Designing a nanobody against an NfeD-like protein

The target was an NfeD-like C-terminal domain-containing protein from Cyanobacteriota.

Target sequence: MTNTLATPKRITLFDHPGIAEVVRVISSTERGRVKFKASFWPARFYHPSQSDDCVLPTEQVTVVGIDGITLLVMPIHASAQIA

Starting nanobody, numbered sequentially along the chain, as is the target: QVKLEESGGGLVQAGGSLRLSCAASGSVSRIGLVGWFRQAPGKEREFVADILLSLGSTYYADSVKGRFTIYRDNYKNTVYLQMNSLKPEDTAVYYCNALLYNTTDEYWGQGTQVTVSS

All the structures and binding effects that follow were computed, and however believable, none was measured.

Design 1. We begin with L99->R, in the nanobody's CDR3. The starting design could not be placed reliably on the target, so the leucine had no contacts to speak of. The change was expected to enhance affinity, and this design became the current lead. The nanobody now had a modelled position, with R99 just brushing the target's I11 and L13. So light a touch hardly explains the gain.

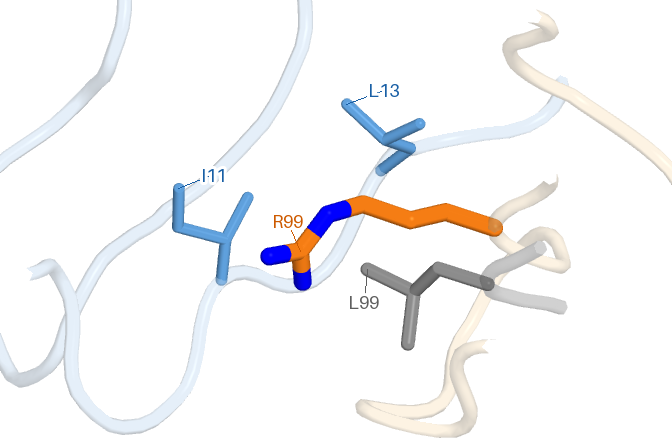
L99->R beside target I11 and L13, with the old side chain in gray, the new one in orange and target residues in blue. In every panel, a dashed line is a polar contact in that particular model; the text follows the consensus of the predictions, so the two can differ.

Design 2. Next came L33->F in CDR1, where the leucine rested against the target's L13 and Y46. Predicted binding was about the same, and the leucine stayed. The ring reached further, adding target H47, V64 and M74, and the nanobody moved enough for its R99 to hydrogen-bond to Y46. But its L52 came away from L13 and V64, and its S54 from P17, so gains and losses may have cancelled.

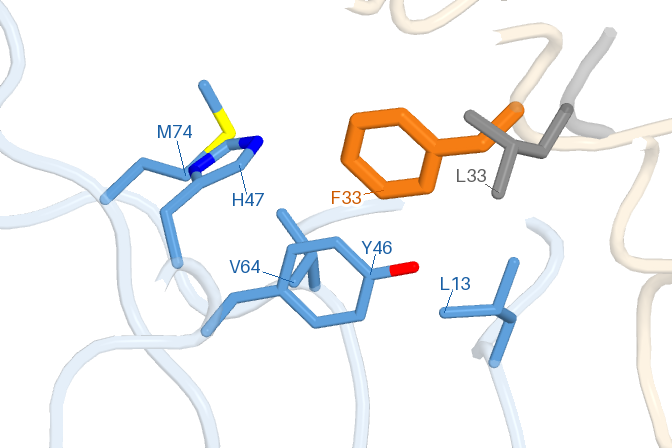
L33->F with target L13, Y46, H47, V64 and M74.

Design 3. L33->I/Y59->Q paired that same leucine, on target L13 and Y46, with a CDR2 tyrosine that lay against H47, S49 and Q50 and hydrogen-bonded to S49. This design was predicted to bind worse than the current lead, and no dependable placement emerged. Isoleucine branches closer to the backbone, and glutamine lacks the ring's flat face. Either could have spoiled the fit.

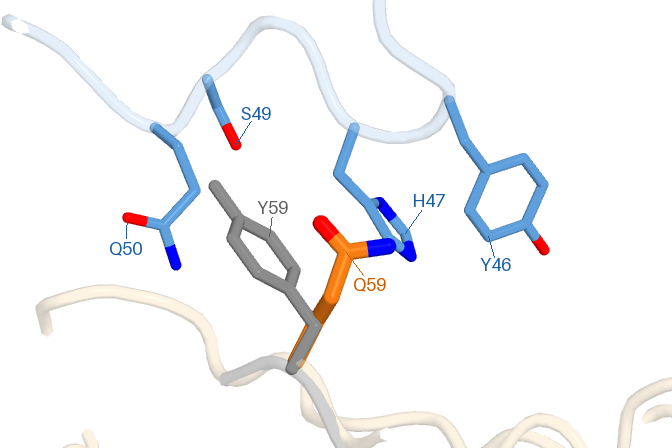
Y59->Q laid onto the earlier design's pose, near target Y46, H47, S49 and Q50.

Design 4. L55->E put a negative charge in CDR2, in place of a leucine that touched the target's P17. It came out level in the prediction and was not kept. The glutamate formed a salt bridge with target R31, but with the nanobody docked differently. This was therefore an alternative arrangement, with no evident advantage.

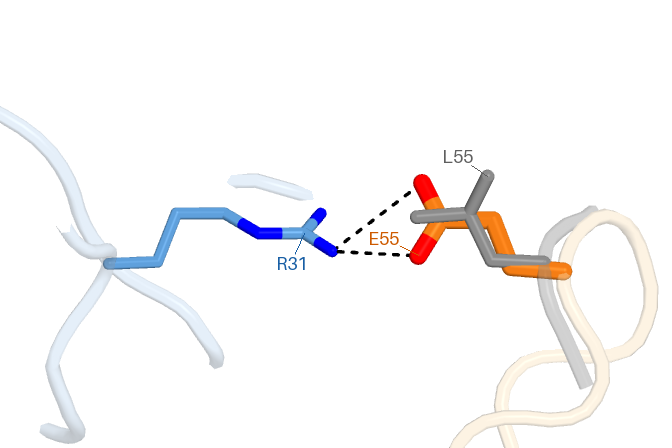
L55->E and target R31, with the old binder laid onto the new pose.

Design 5. Y59->R changed only the tyrosine that met target H47, S49 and Q50. The substitution was expected to reduce affinity. Arginine held on to H47 alone, and although a shift of the nanobody brought its L55 against target T62, that did not compensate. A flexible, charged chain was probably a poor stand-in for a rigid ring with a hydroxyl at its tip.

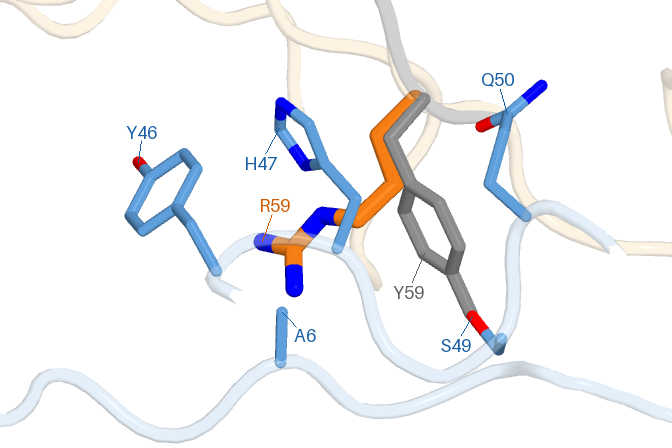
Y59->R near target Y46, H47, S49 and Q50, with the old binder laid onto the new pose.

Design 6. Y59->L placed a purely hydrophobic side chain at the same site, where tyrosine spanned target H47, S49 and Q50. It came out behind in the prediction. Again the nanobody moved, and again the new residue touched only H47. Two very different replacements had now lost the same contacts, which suggests that the tyrosine's shape and hydroxyl mattered more than hydrophobicity alone.

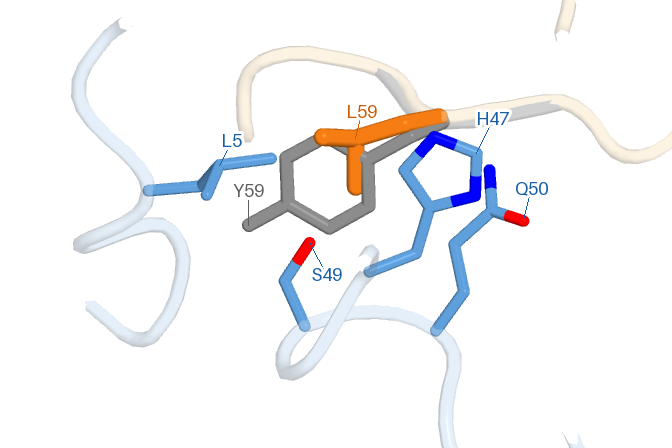
Y59->L near target H47, S49 and Q50, with the old binder laid onto the new pose.

Design 7. L52->Y/Y59->F made two changes in CDR2. L52 had been touching the target's L13 and V64, and Y59 its H47, S49 and Q50. The pair was predicted to bind worse. Y52 kept the leucine's partners, added P17 and hydrogen-bonded to the backbone of target F14. F59, however, retained only H47, while the nanobody's S54 left P17 and its S57 left M74. The missing hydroxyl is a reasonable suspect, given designs 5 and 6, but this pair cannot establish that.

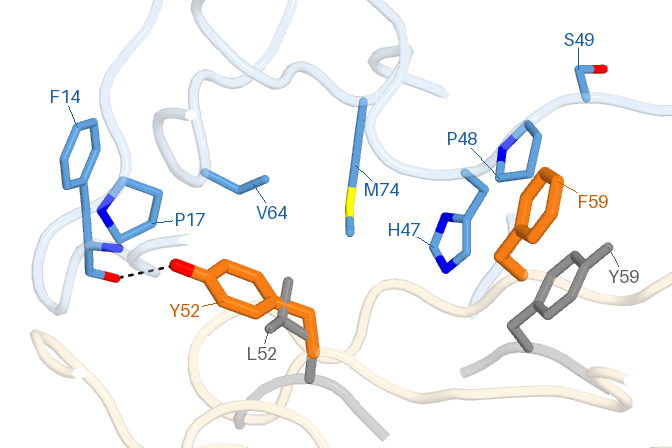
L52->Y/Y59->F with target F14, P17, H47, S49, V64 and M74.

Design 8. In S54->P/Y101->Q, the CDR2 serine had lain against target P17, and the CDR3 tyrosine along L13, F14 and D15. Here the design fell far behind in the prediction, and its position on the target became uncertain. Proline restricts a loop's backbone, and glutamine offers less nonpolar surface to L13. One or both may have been responsible.

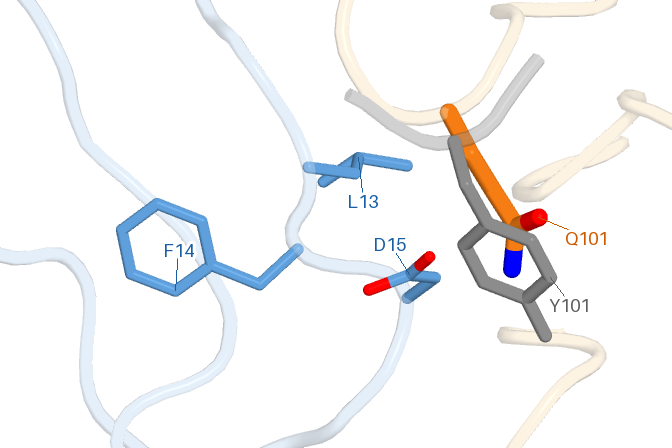
Y101->Q beside target L13, F14 and D15.

Design 9. D50->L/Y101->W replaced a CDR2 aspartate that leaned on and hydrogen-bonded to the target's H47, along with the tyrosine on L13, F14 and D15. These changes were expected to reduce affinity sharply, and they left no trustworthy model of the complex. Leucine cannot make the aspartate's hydrogen bond, and tryptophan may have been too bulky, though the two effects could not be separated.

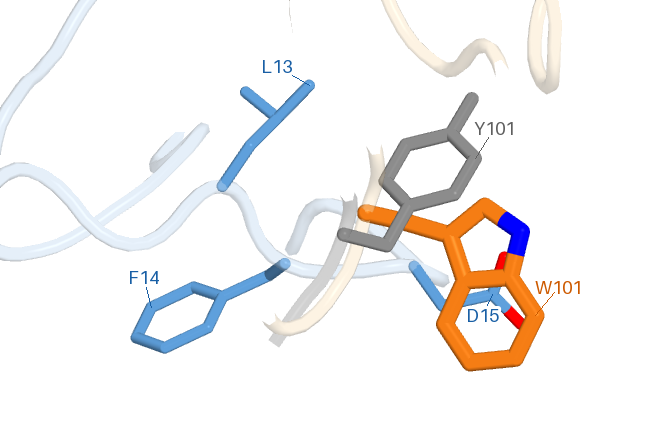
Y101->W beside target L13, F14 and D15.

Design 10. L33->M returned to the CDR1 leucine on target L13 and Y46. This design was predicted to bind better and became the current lead. Methionine kept the same two partners while the nanobody resettled: its L52 traded L13 for M74, its S57 left M74, and its Y59 drew back from S49. An unbranched, flexible chain may have allowed a more comfortable fit, but the contacts alone do not account for the improvement.

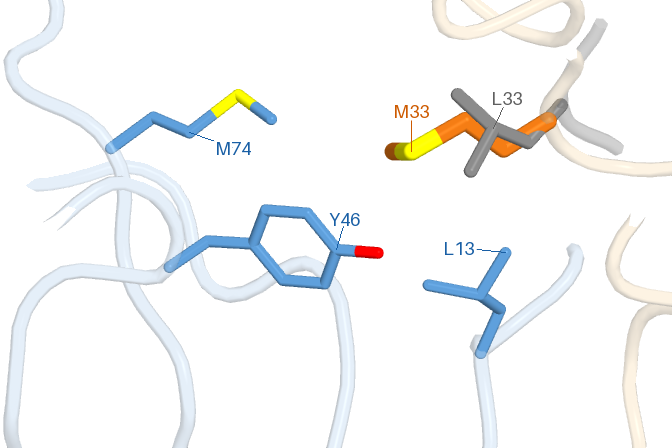
L33->M with target L13, Y46 and M74.

Design 11. S57->R/Y59->R brought two arginines into CDR2. In the current lead, S57 only grazed the target's A78, S79 and A80, and Y59 lay against H47. Predicted binding was much worse, with no reliable docking. Arginine at 59 had already been unfavorable by itself in design 5, and a second long, positive chain nearby may have added crowding or repulsion.

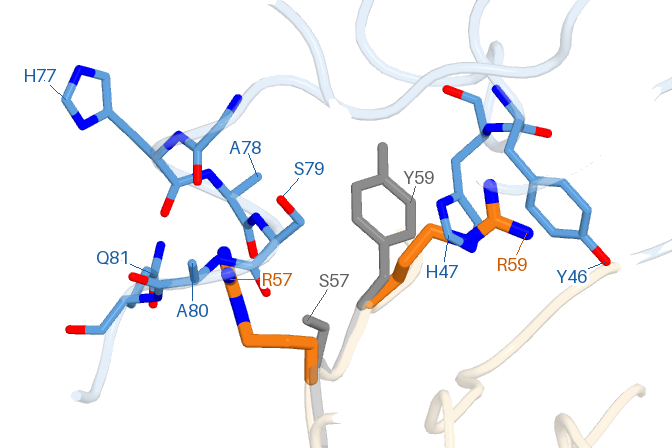
S57->R/Y59->R laid onto the earlier design's pose, near target H47, A78, S79 and A80.

Design 12. S54->G/L55->M altered two neighbors that both touched the target's P17. The result came out behind the current lead in the prediction. G54 made no lasting contact, and M55 lay against target T62 and S79 instead. The nanobody's M33 lost both L13 and Y46, while its L52 exchanged V64 for Y46. Letting go of P17 may have loosened the central hydrophobic contacts as well.

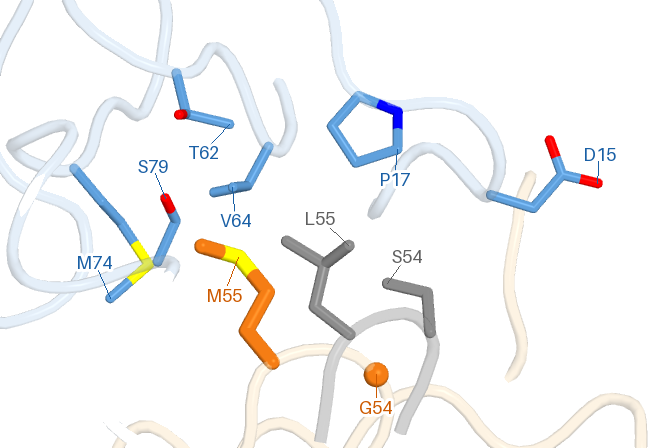
L55->M/S54->G with target P17, T62, V64, M74 and S79.

Design 13. D50->N/L55->F changed the aspartate bonded to target H47 and the leucine on P17. The design was predicted to bind far worse, and where it would sit was unclear. Asparagine is close to aspartate in size but has no charge, so the histidine may favor a carboxylate. Both designs that replaced D50 had fared badly, yet each carried a second change, and here the larger ring at 55 could equally have been the cause.

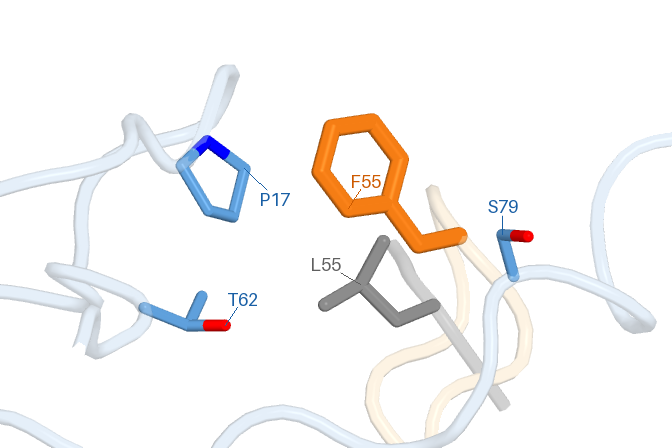
L55->F near target P17, T62 and S79.

Design 14. Y101->L, on its own, shortened the CDR3 side chain that ran along target L13, F14 and D15. It was expected to enhance affinity, and it gave us a new current lead. The leucine touched only L13, so the design improved with fewer partners. Perhaps a compact nonpolar group was all this spot needed. That would be consistent with the poor showing of polar glutamine and bulky tryptophan, though neither was tried alone.

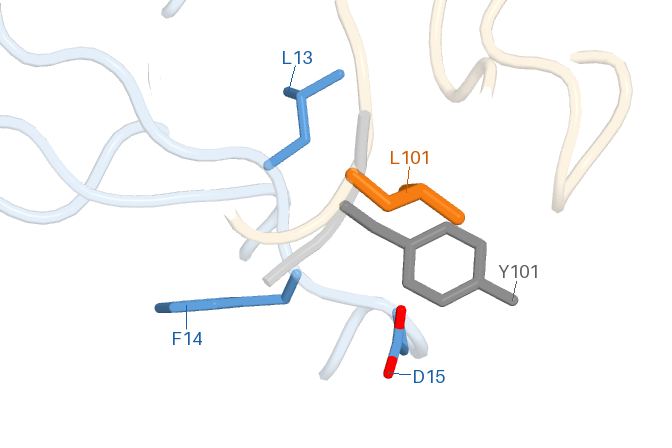
Y101->L beside target L13, F14 and D15.

Design 15. M33->F/L52->Y introduced two aromatic rings, where methionine had touched target L13 and Y46, and leucine V64 and M74. The combination came out ahead in the prediction and became the current lead. F33 kept its partners and added V64 and M74, while Y52 kept its own and added P17. Together they probably covered this hydrophobic surface more fully. Each had appeared before without a gain, F33 alone and Y52 alongside Y59->F, so the benefit may have depended on the pairing or on the surrounding residues.

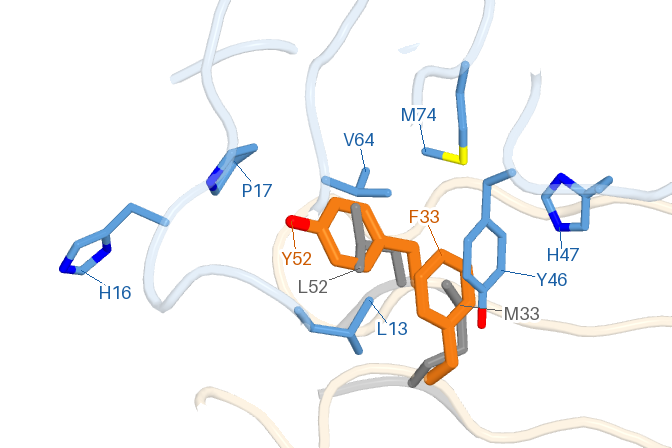
M33->F/L52->Y with target L13, P17, Y46, V64 and M74.

Design 16. S54->M/N102->G changed the serine on target P17 and a CDR3 asparagine. That asparagine touched and hydrogen-bonded to D15, and its backbone bonded to the backbone of L13. This design was predicted to bind better, and it took over as the current lead. M54 stayed on P17, and G102 gave up D15 but kept the backbone bond. The nanobody's T103 added another backbone bond to L13, its T104 met T12, and its R30 formed a salt bridge with D15. Glycine may have let CDR3 lie closer to the target, and methionine may have suited the nonpolar proline, but neither change was tested separately.

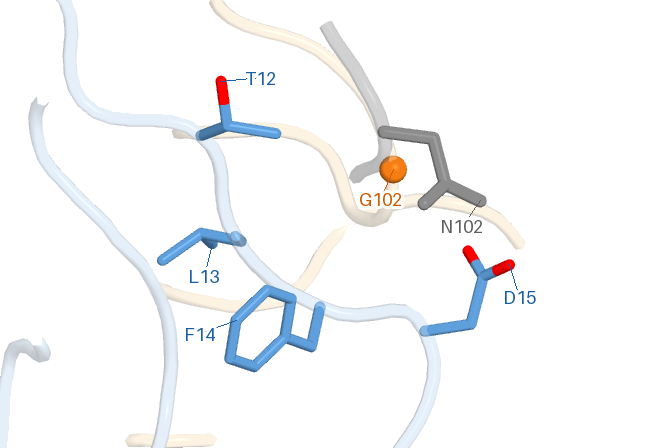
N102->G with target T12, L13, F14 and D15.

Design 17. R30->T replaced the CDR1 arginine that formed the salt bridge with target D15. Affinity was expected to stay about the same, and the arginine was retained. Threonine made no consistent contact with the target, so the bridge apparently contributed little, as is common for charge pairs exposed to water.

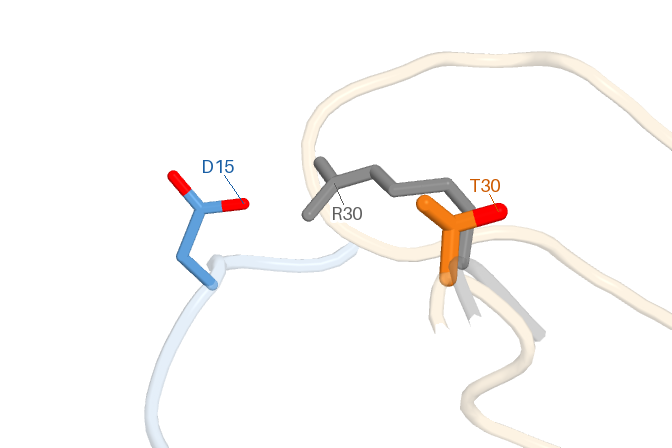
R30->T beside target D15.

The best design overall was design 16, which carried L33->F/L52->Y/S54->M/L99->R/Y101->L/N102->G. It was predicted to bind far better than the starting nanobody, and its interface was modelled with confidence.

Final sequence: QVKLEESGGGLVQAGGSLRLSCAASGSVSRIGFVGWFRQAPGKEREFVADIYLMLGSTYYADSVKGRFTIYRDNYKNTVYLQMNSLKPEDTAVYYCNARLLGTTDEYWGQGTQVTVSS

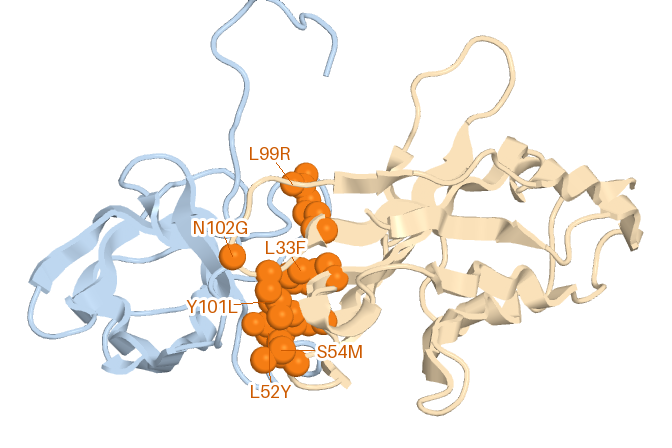
The whole final complex, with the target in pale blue, the nanobody in pale orange and the side chains that differ from the start as orange spheres.

So what did this target want? The predictions favored covering the largely hydrophobic surface formed by its L13, P17, Y46, V64 and M74. The nanobody did that with aromatic rings at 33 and 52 together, and with nonpolar chains at 54 and 55 against P17. Along the target's loop from R10 to L13, they favored arginine at 99, which finally lay against I11 and L13 and hydrogen-bonded to Y46, and a compact hydrophobic residue at 101. Backbone hydrogen bonds ran from the nanobody's G102 and T103 to L13, with T104 resting on R10 and T12. Around the target's H47, where the framework's F47 also made contact, the predictions favored keeping tyrosine at 59 and, less certainly, aspartate at 50.

They argued against replacing Y59, since every design that did so fell behind. Proline or glycine at 54, glutamine or tryptophan at 101, and the loss of D50 also call for caution, although each was seen only alongside another change. Salt bridges from positions 30 and 55 brought no clear predicted benefit, and the like charges of the nanobody's D62 and the target's D52 remained close together, untested. On the whole, the predictions favored well-fitted nonpolar contacts and a few hydrogen bonds over added charge pairs.